# Substitutions in a minibinder against a hemerythrin HHE cation-binding protein

The target is a hemerythrin HHE cation-binding protein from Pseudomonadota.

Target sequence: MKRSPVLLTLSREHHRALVLALRIARCHDGAGQAALRHSVPRIFRDELVPHFQEEEQGVLPQLVMAGESALVQRTLEEHRQMRDLVARLESGDLSSLKPFAILLKAHIQFEERELFATAQAVLPSHYLDQHD

Starting binder sequence: QEQEDEEEAREQSKQMIKMMIIVIIILIKKLKKVLKKGHGKDSKREVKALKRKIANAIINLINMIKDLRQLMKKARKQ

Folding the sequences together gives this model.
Amino acid sequence: MKRSPVLLTLSREHHRALVLALRIARCHDGAGQAALRHSVPRIFRDELVPHFQEEEQGVLPQLVMAGESALVQRTLEEHRQMRDLVARLESGDLSSLKPFAILLKAHIQFEERELFATAQAVLPSHYLDQHD
Amino acid sequence: QEQEDEEEAREQSKQMIKMMIIVIIILIKKLKKVLKKGHGKDSKREVKALKRKIANAIINLINMIKDLRQLMKKARKQ
């Protein structure tokens, strides 16, 4: 099934996020982790936070109105957990890196497989066919 | 374990309250647009439907706030 413009835009942003999750997962040395401690919060702030905010102000409220509050609740909780992990990382807790990568990958898979699939199926076409 | 689950429930409630506020704002913006476009028969039906959705959303929000107050009250006693 072809995704509508609203969802396709969000889905395209997921590719860069998956690349980030993979970079973290493949990093096993201290020097690499120290570099990621600085780059991950920057990338999160510059790319993921705006992505989350777009979802939180657009597709998620639409899904609530369509009766899909459980999916929205899960999405918001995962966004909160990622914000908390990045805050721990910014404070110097490198043990947050692997949990963040695991959660980020799982979150993107959930959004692609369940959240966006449901949005495409249940949301009105006048919303889904909007352009940036 | 049980305390962690209760804290998560409180945070989830706060998040859903914020989301419901956004839903109400979206519905109010839609109502304003319909009112601005004019007053046909179809517009009157849409206005009535939007007003009903807004009222229901506000009732849901009030109930969610009451539920959060109970969860916060439980945390203080612990």

All structures and binding changes here are computed predictions for each variant, not measurements.

## The second helix and the polar rim

Problem: Binder Asn56, in the second helix, has no steady contact with the target. Do the predictions make p.Asn56Arg worth synthesizing for tighter binding?

Solution: No, it is predicted to bind worse. The variant cannot be placed reliably on the target, which the contacts do not explain.

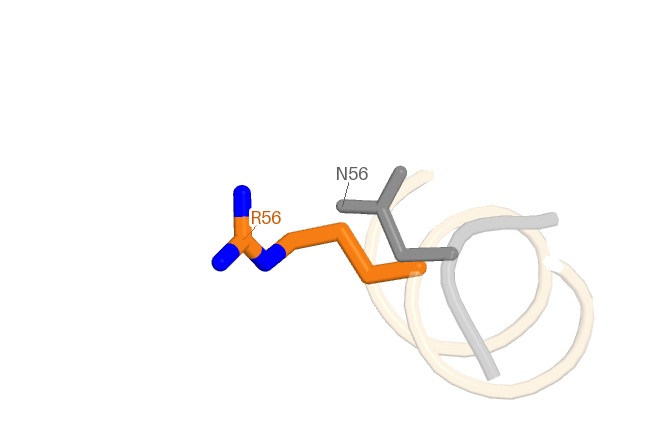
Close-up of p.Asn56Arg, with the old side chain gray and the new one orange; target residues, blue in other close-ups, are too distant to appear. These views use one predicted model apiece and draw its polar contacts as dashes; the text follows the consensus of the predictions, so the two can differ.

Problem: Binder Gln15, in the first helix, hydrogen-bonds to the backbone of target Leu76 and rests against Leu76 and Arg80. Would p.Gln15Gly give a better predicted binder?

Solution: No, a roughly equivalent one, so the starting design remains the current lead. Gly15 only grazes Leu76, suggesting that the glutamine's contacts bring little net benefit.

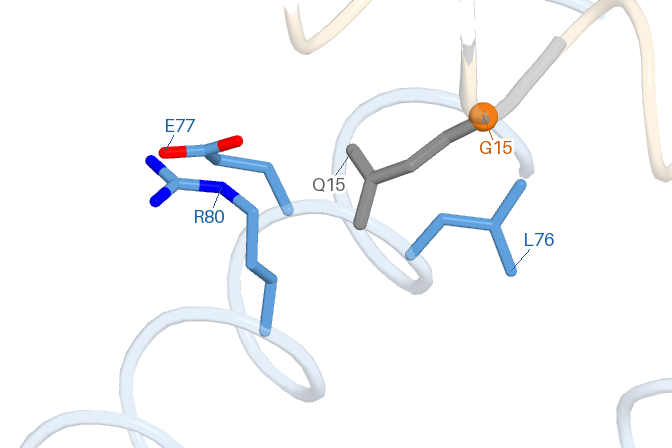
The p.Gln15Gly substitution beside target Leu76, Glu77 and Arg80.

Problem: Binder Glu11 only brushes target Arg80. How does p.Glu11Tyr affect predicted binding strength?

Solution: Predicted strength decreases, and the binder's placement becomes uncertain. Even with little direct contact, the acid may offer Arg80 an attraction that neutral tyrosine lacks.

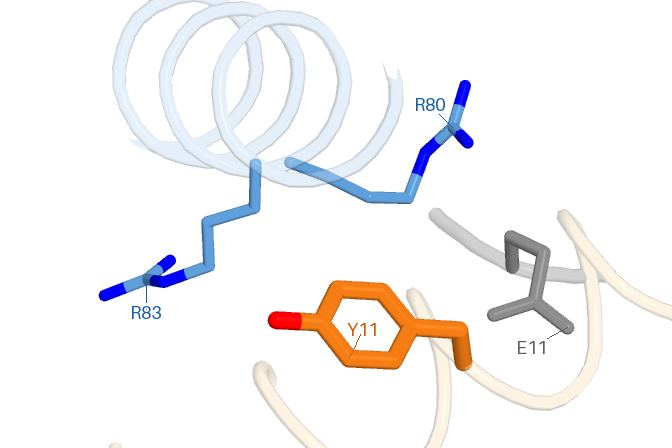
The p.Glu11Tyr substitution with target Arg80 and Arg83.

## Around the middle of the first helix

Problem: Binder Glu11 lies near target Arg80, while binder Met19 nestles among target Glu56, Leu60, Pro61, Val64, Val72 and Leu76. Is p.Glu11Asn + p.Met19Arg worth making for tighter predicted binding?

Solution: No, it is expected to bind worse. No dependable complex emerges. A charge in that mostly nonpolar patch is a plausible cause, although this trial cannot separate the substitutions.

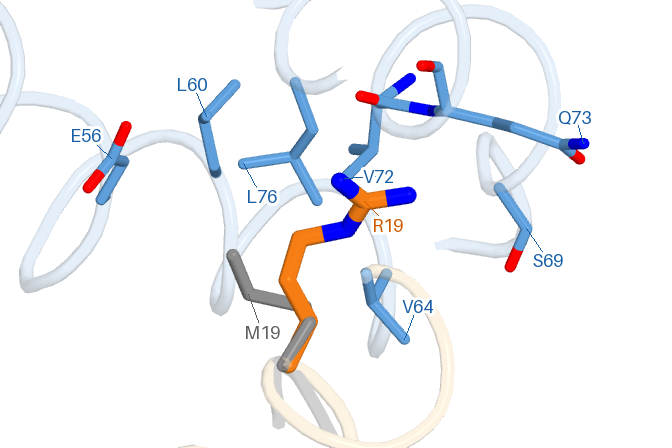
The p.Met19Arg substitution, overlaid on the earlier design's pose, amid target residues including Leu60, Val64, Val72 and Leu76.

Problem: Binder Glu8 touches the like-charged target Glu77, and binder Val23 sits against target Pro61, Val64 and Met65. Would ordering p.Glu8Gln + p.Val23Asn be expected to give a better binder?

Solution: No, the prediction is a far worse binder, with no settled position. Burying asparagine's polar amide against nonpolar residues may outweigh any relief of repulsion, but neither substitution is tested alone.

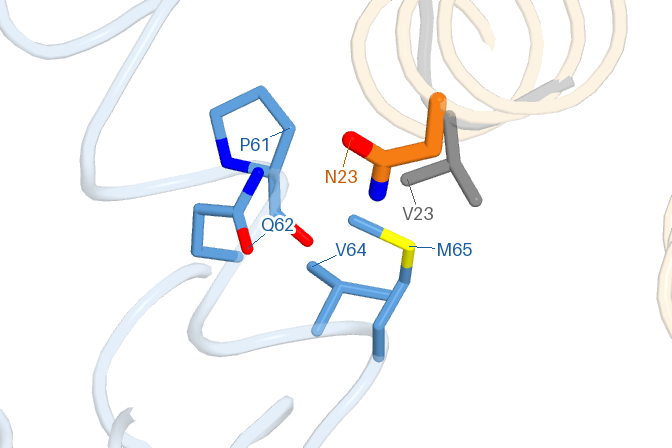
The p.Val23Asn substitution, overlaid on the earlier design's pose, with target Pro61, Gln62, Val64 and Met65.

Problem: Binder Glu8 lies against target Glu77, and binder Met19 covers the target patch from Leu60 across to Leu76. What is the predicted impact of p.Glu8Asp + p.Met19Ile?

Solution: Predicted binding strength is essentially unaffected, and the pair is not kept. Asp8 stays near Glu77 but forms a salt bridge with target Arg80, while Ile19 reaches only target Glu56, Pro61 and Val64. Binder Met16 gains target Leu76, binder Gln15 loses its hydrogen bond and Arg80 contact, and binder Ile26 leaves Pro61. Gains and losses may cancel.

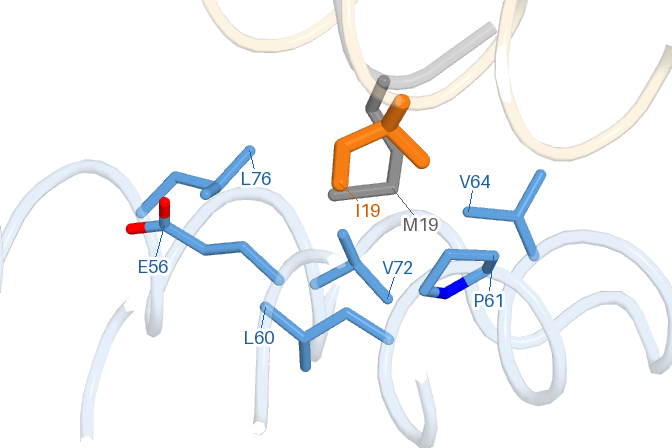
The p.Met19Ile substitution with target Glu56, Leu60, Pro61, Val64, Val72 and Leu76.

Problem: Binder Met19 contacts target Leu60, Val64, Val72 and their neighbors. Do the predictions justify synthesizing p.Met19Arg alone?

Solution: No, it is predicted to bind worse, and its docking is uncertain. This substitution is thus harmful by itself, probably because nearby target Glu56 cannot offset the cost of burying arginine's charge.

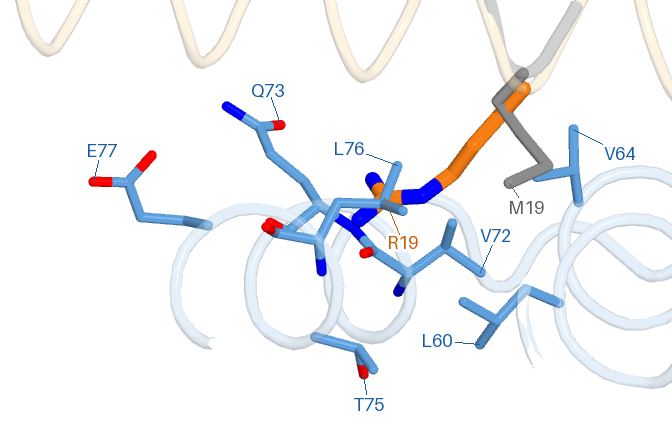
The p.Met19Arg substitution, overlaid on the earlier design's pose, near target residues including Leu60, Val64, Val72 and Leu76.

## The binder's N-terminal turns

Problem: Binder Asp5 has no steady contact with the target. Would p.Asp5Arg give a better predicted binder?

Solution: Yes, a better one is predicted, and it becomes the current lead. Arg5 has no steady target partner either, so direct contacts do not explain the gain. Longer-range electrostatics or an effect on the binder's acidic helix start might contribute.

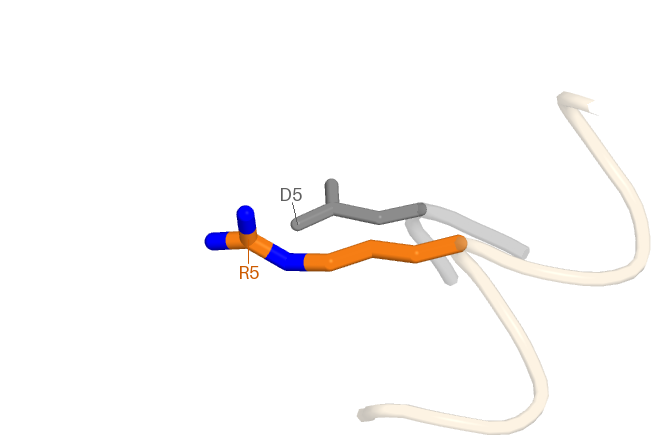
The p.Asp5Arg substitution, with no target residue near enough to draw.

Problem: In the current lead, binder Gln12 hydrogen-bonds to target Gln73, which binder Met16 also touches. How does p.Gln12Glu + p.Met16Phe affect predicted binding?

Solution: Predicted strength decreases sharply, leaving no trustworthy arrangement of the chains. Glu12 may be repelled by target Glu77, or the rigid ring may crowd Gln73; the trial cannot tell which.

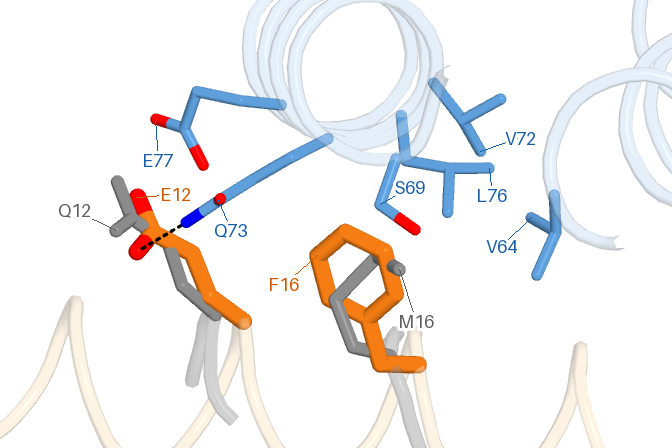
The p.Gln12Glu + p.Met16Phe substitutions near target residues including Val72, Gln73, Leu76 and Glu77.

Problem: Binder Gln12 hydrogen-bonds to target Gln73, while binder Gln15 touches target Leu76 and hydrogen-bonds to its backbone. Is p.Gln12Lys + p.Gln15Ala worth making for tighter predicted binding?

Solution: Yes, likely so: predicted binding improves, and both substitutions join Arg5 in the current lead. Lys12 lies against target Glu77, and Ala15 against Leu76. Charge complementarity or alanine's preference for helices could help, though neither can be credited separately.

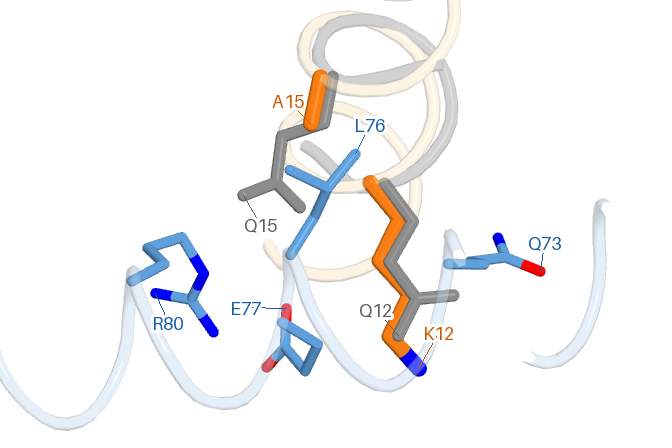
The p.Gln12Lys + p.Gln15Ala substitutions with target Gln73, Leu76, Glu77 and Arg80.

## From target Pro61 across to Arg80

Problem: Binder Val23 meets target Pro61, Val64 and Met65. Would ordering p.Val23Ala be expected to improve on the current lead?

Solution: No, it gives a far worse predicted binder that cannot be positioned with confidence. Alanine is nonpolar but probably too small to fill the space valine occupies.

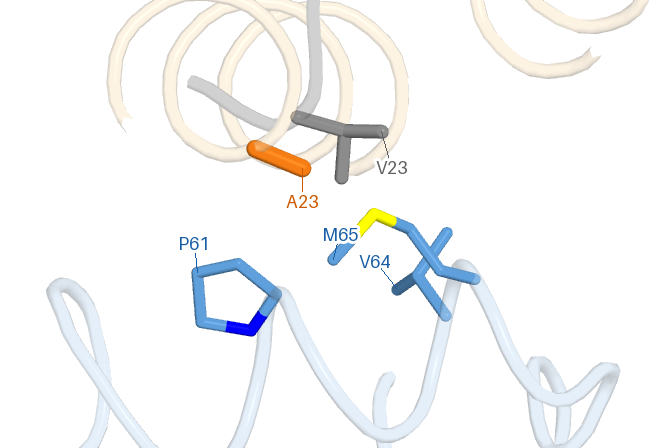
The p.Val23Ala substitution with target Pro61, Val64 and Met65.

Problem: Binder Ile26 now touches target Pro61. What does p.Ile26Met do to predicted binding strength?

Solution: Predicted strength decreases, although Met26 keeps Pro61 and adds target Gln62. The contacts alone do not explain the loss; a flexible methionine may cost more to hold in place than branched isoleucine.

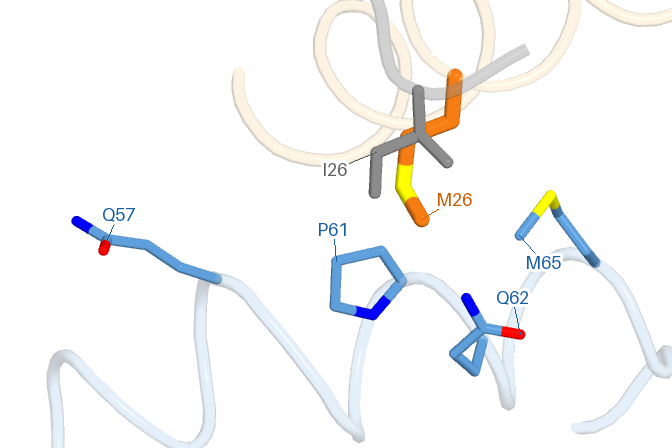
The p.Ile26Met substitution with target Gln57, Pro61, Gln62 and Met65.

Problem: Binder Lys12 rests against target Glu77. Do the predictions make p.Lys12Asp worth synthesizing?

Solution: Yes, it is predicted to bind better, and Asp12 enters the current lead. It still touches Glu77 despite their like charges, but forms a salt bridge with target Arg80. Binder Glu8 now also pairs with Arg80, and binder Ile26 regains target Met65. These gains apparently outweigh the repulsion, a reason to consider every nearby charge.

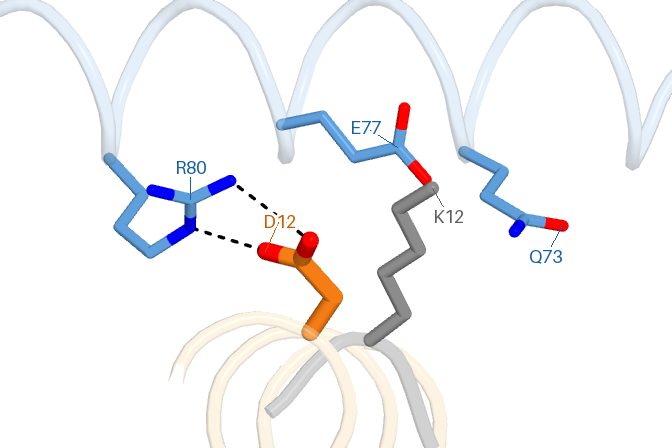
The p.Lys12Asp substitution with target Gln73, Glu77 and Arg80.

Problem: With Asp12 in place, binder Val23 still meets target Pro61, Val64 and Met65. Would p.Val23Ala give a better predicted binder in this setting?

Solution: No, again a far worse one, with no reliable modelled placement. The new salt bridges seem unable to compensate for lost nonpolar packing.

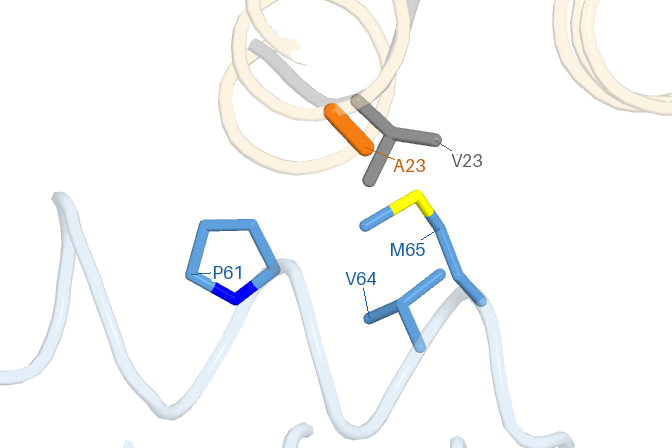
The p.Val23Ala substitution beside target Pro61, Val64 and Met65.

Problem: Binder Ile26 now lies against target Pro61 and Met65. What is the predicted impact of p.Ile26Val?

Solution: Predicted binding strength decreases greatly, and the complex is poorly defined. Valine keeps isoleucine's branching but is one carbon smaller, so reach probably matters along with shape.

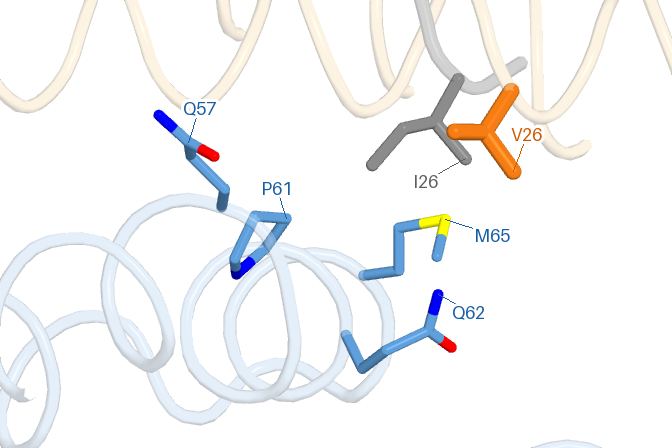
The p.Ile26Val substitution with target Gln57, Pro61, Gln62 and Met65.

Problem: Binder Asp12 touches target Glu77 and pairs with Arg80, while binder Leu27 touches target Met65. Is p.Asp12His + p.Leu27Ile worth making for tighter predicted binding?

Solution: No, it is expected to bind far worse, and no convincing docking is found. Histidine cannot replace the negative charge, and isoleucine may fit Met65 differently. Either or both could be responsible.

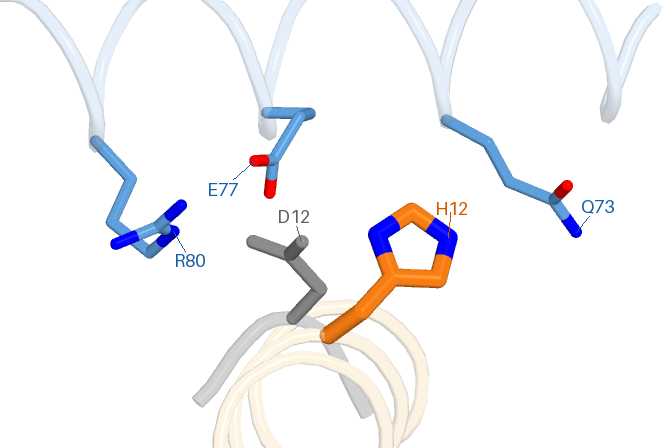
The p.Asp12His substitution with target Gln73, Glu77 and Arg80.

Problem: Binder Met19 occupies the target patch around Leu60, Val64 and Leu76, and binder Ile22 leans on target Pro61. Would p.Met19Phe + p.Ile22Leu give a better predicted binder?

Solution: No, a far worse one, whose modelled orientation is uncertain. Both replacements are hydrophobic, so shape is the likely problem, whether from the bulky ring or leucine's different branching.

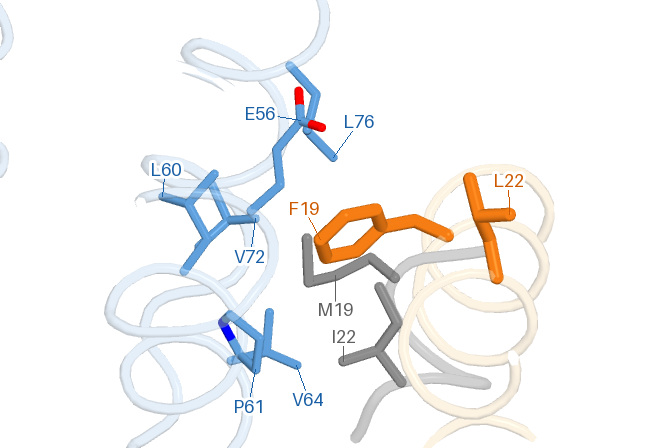
The p.Met19Phe + p.Ile22Leu substitutions with target Glu56, Leu60, Pro61, Val64, Val72 and Leu76.

Problem: Binder Asp12 contacts target Glu77 and Arg80, and binder Ile26 contacts target Pro61 and Met65. How does p.Asp12Glu + p.Ile26Leu affect predicted binding?

Solution: Predicted strength decreases sharply. Glu12 hydrogen-bonds to target Gln73 and stays against Glu77, but both it and binder Glu8 lose their salt bridges to Arg80, which binder Glu11 now touches. Leu26 keeps only Pro61. The longer acid may retain the repulsion without the reward, though losing Met65 could also contribute.

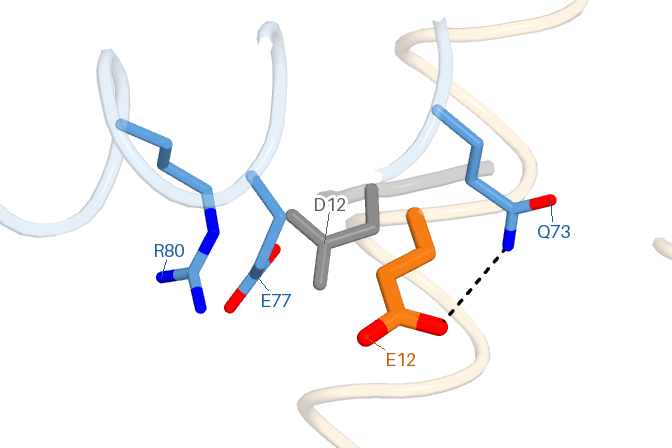
The p.Asp12Glu substitution with target Gln73, Glu77 and Arg80.

## The whole interface

The best design carries p.Asp5Arg + p.Gln12Asp + p.Gln15Ala. It is predicted to bind far better than the starting design, with a confidently modelled interface.

Final binder sequence: QEQEREEEAREDSKAMIKMMIIVIIILIKKLKKVLKKGHGKDSKREVKALKRKIANAIINLINMIKDLRQLMKKARKQ

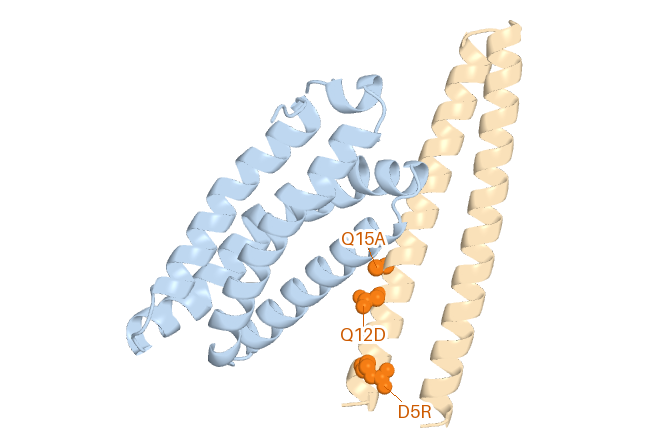
The final complex, with the target pale blue, the binder pale orange and side chains that differ from the start as orange spheres.

The predictions favor a closely fitted nonpolar face on the binder's first helix. Met19 covers the patch around target Leu60, Val64, Val72 and Leu76, while binder Ile22, Val23, Ile26 and Leu27 cover target Pro61 and Met65. Single substitutions support keeping Met19, Val23 and Ile26; Ile22 and Leu27 are changed only in pairs, as is binder Met16, which touches target Gln73.

At the polar end, the predictions favor a short acid at binder position 12, joining Glu8 in salt bridges to target Arg80. A small side chain suffices at binder position 15, and arginine is preferred to aspartate at position 5 for reasons the contacts leave open.

In the binder, the predictions disfavor arginine at 19 or 56, tyrosine at 11, alanine at 23, and valine or methionine at 26. Paired trials also cast doubt on a polar residue at 23, phenylalanine at 16 or 19, and glutamate or histidine at 12. Side-chain length and shape appear to matter even when the chemical class stays the same.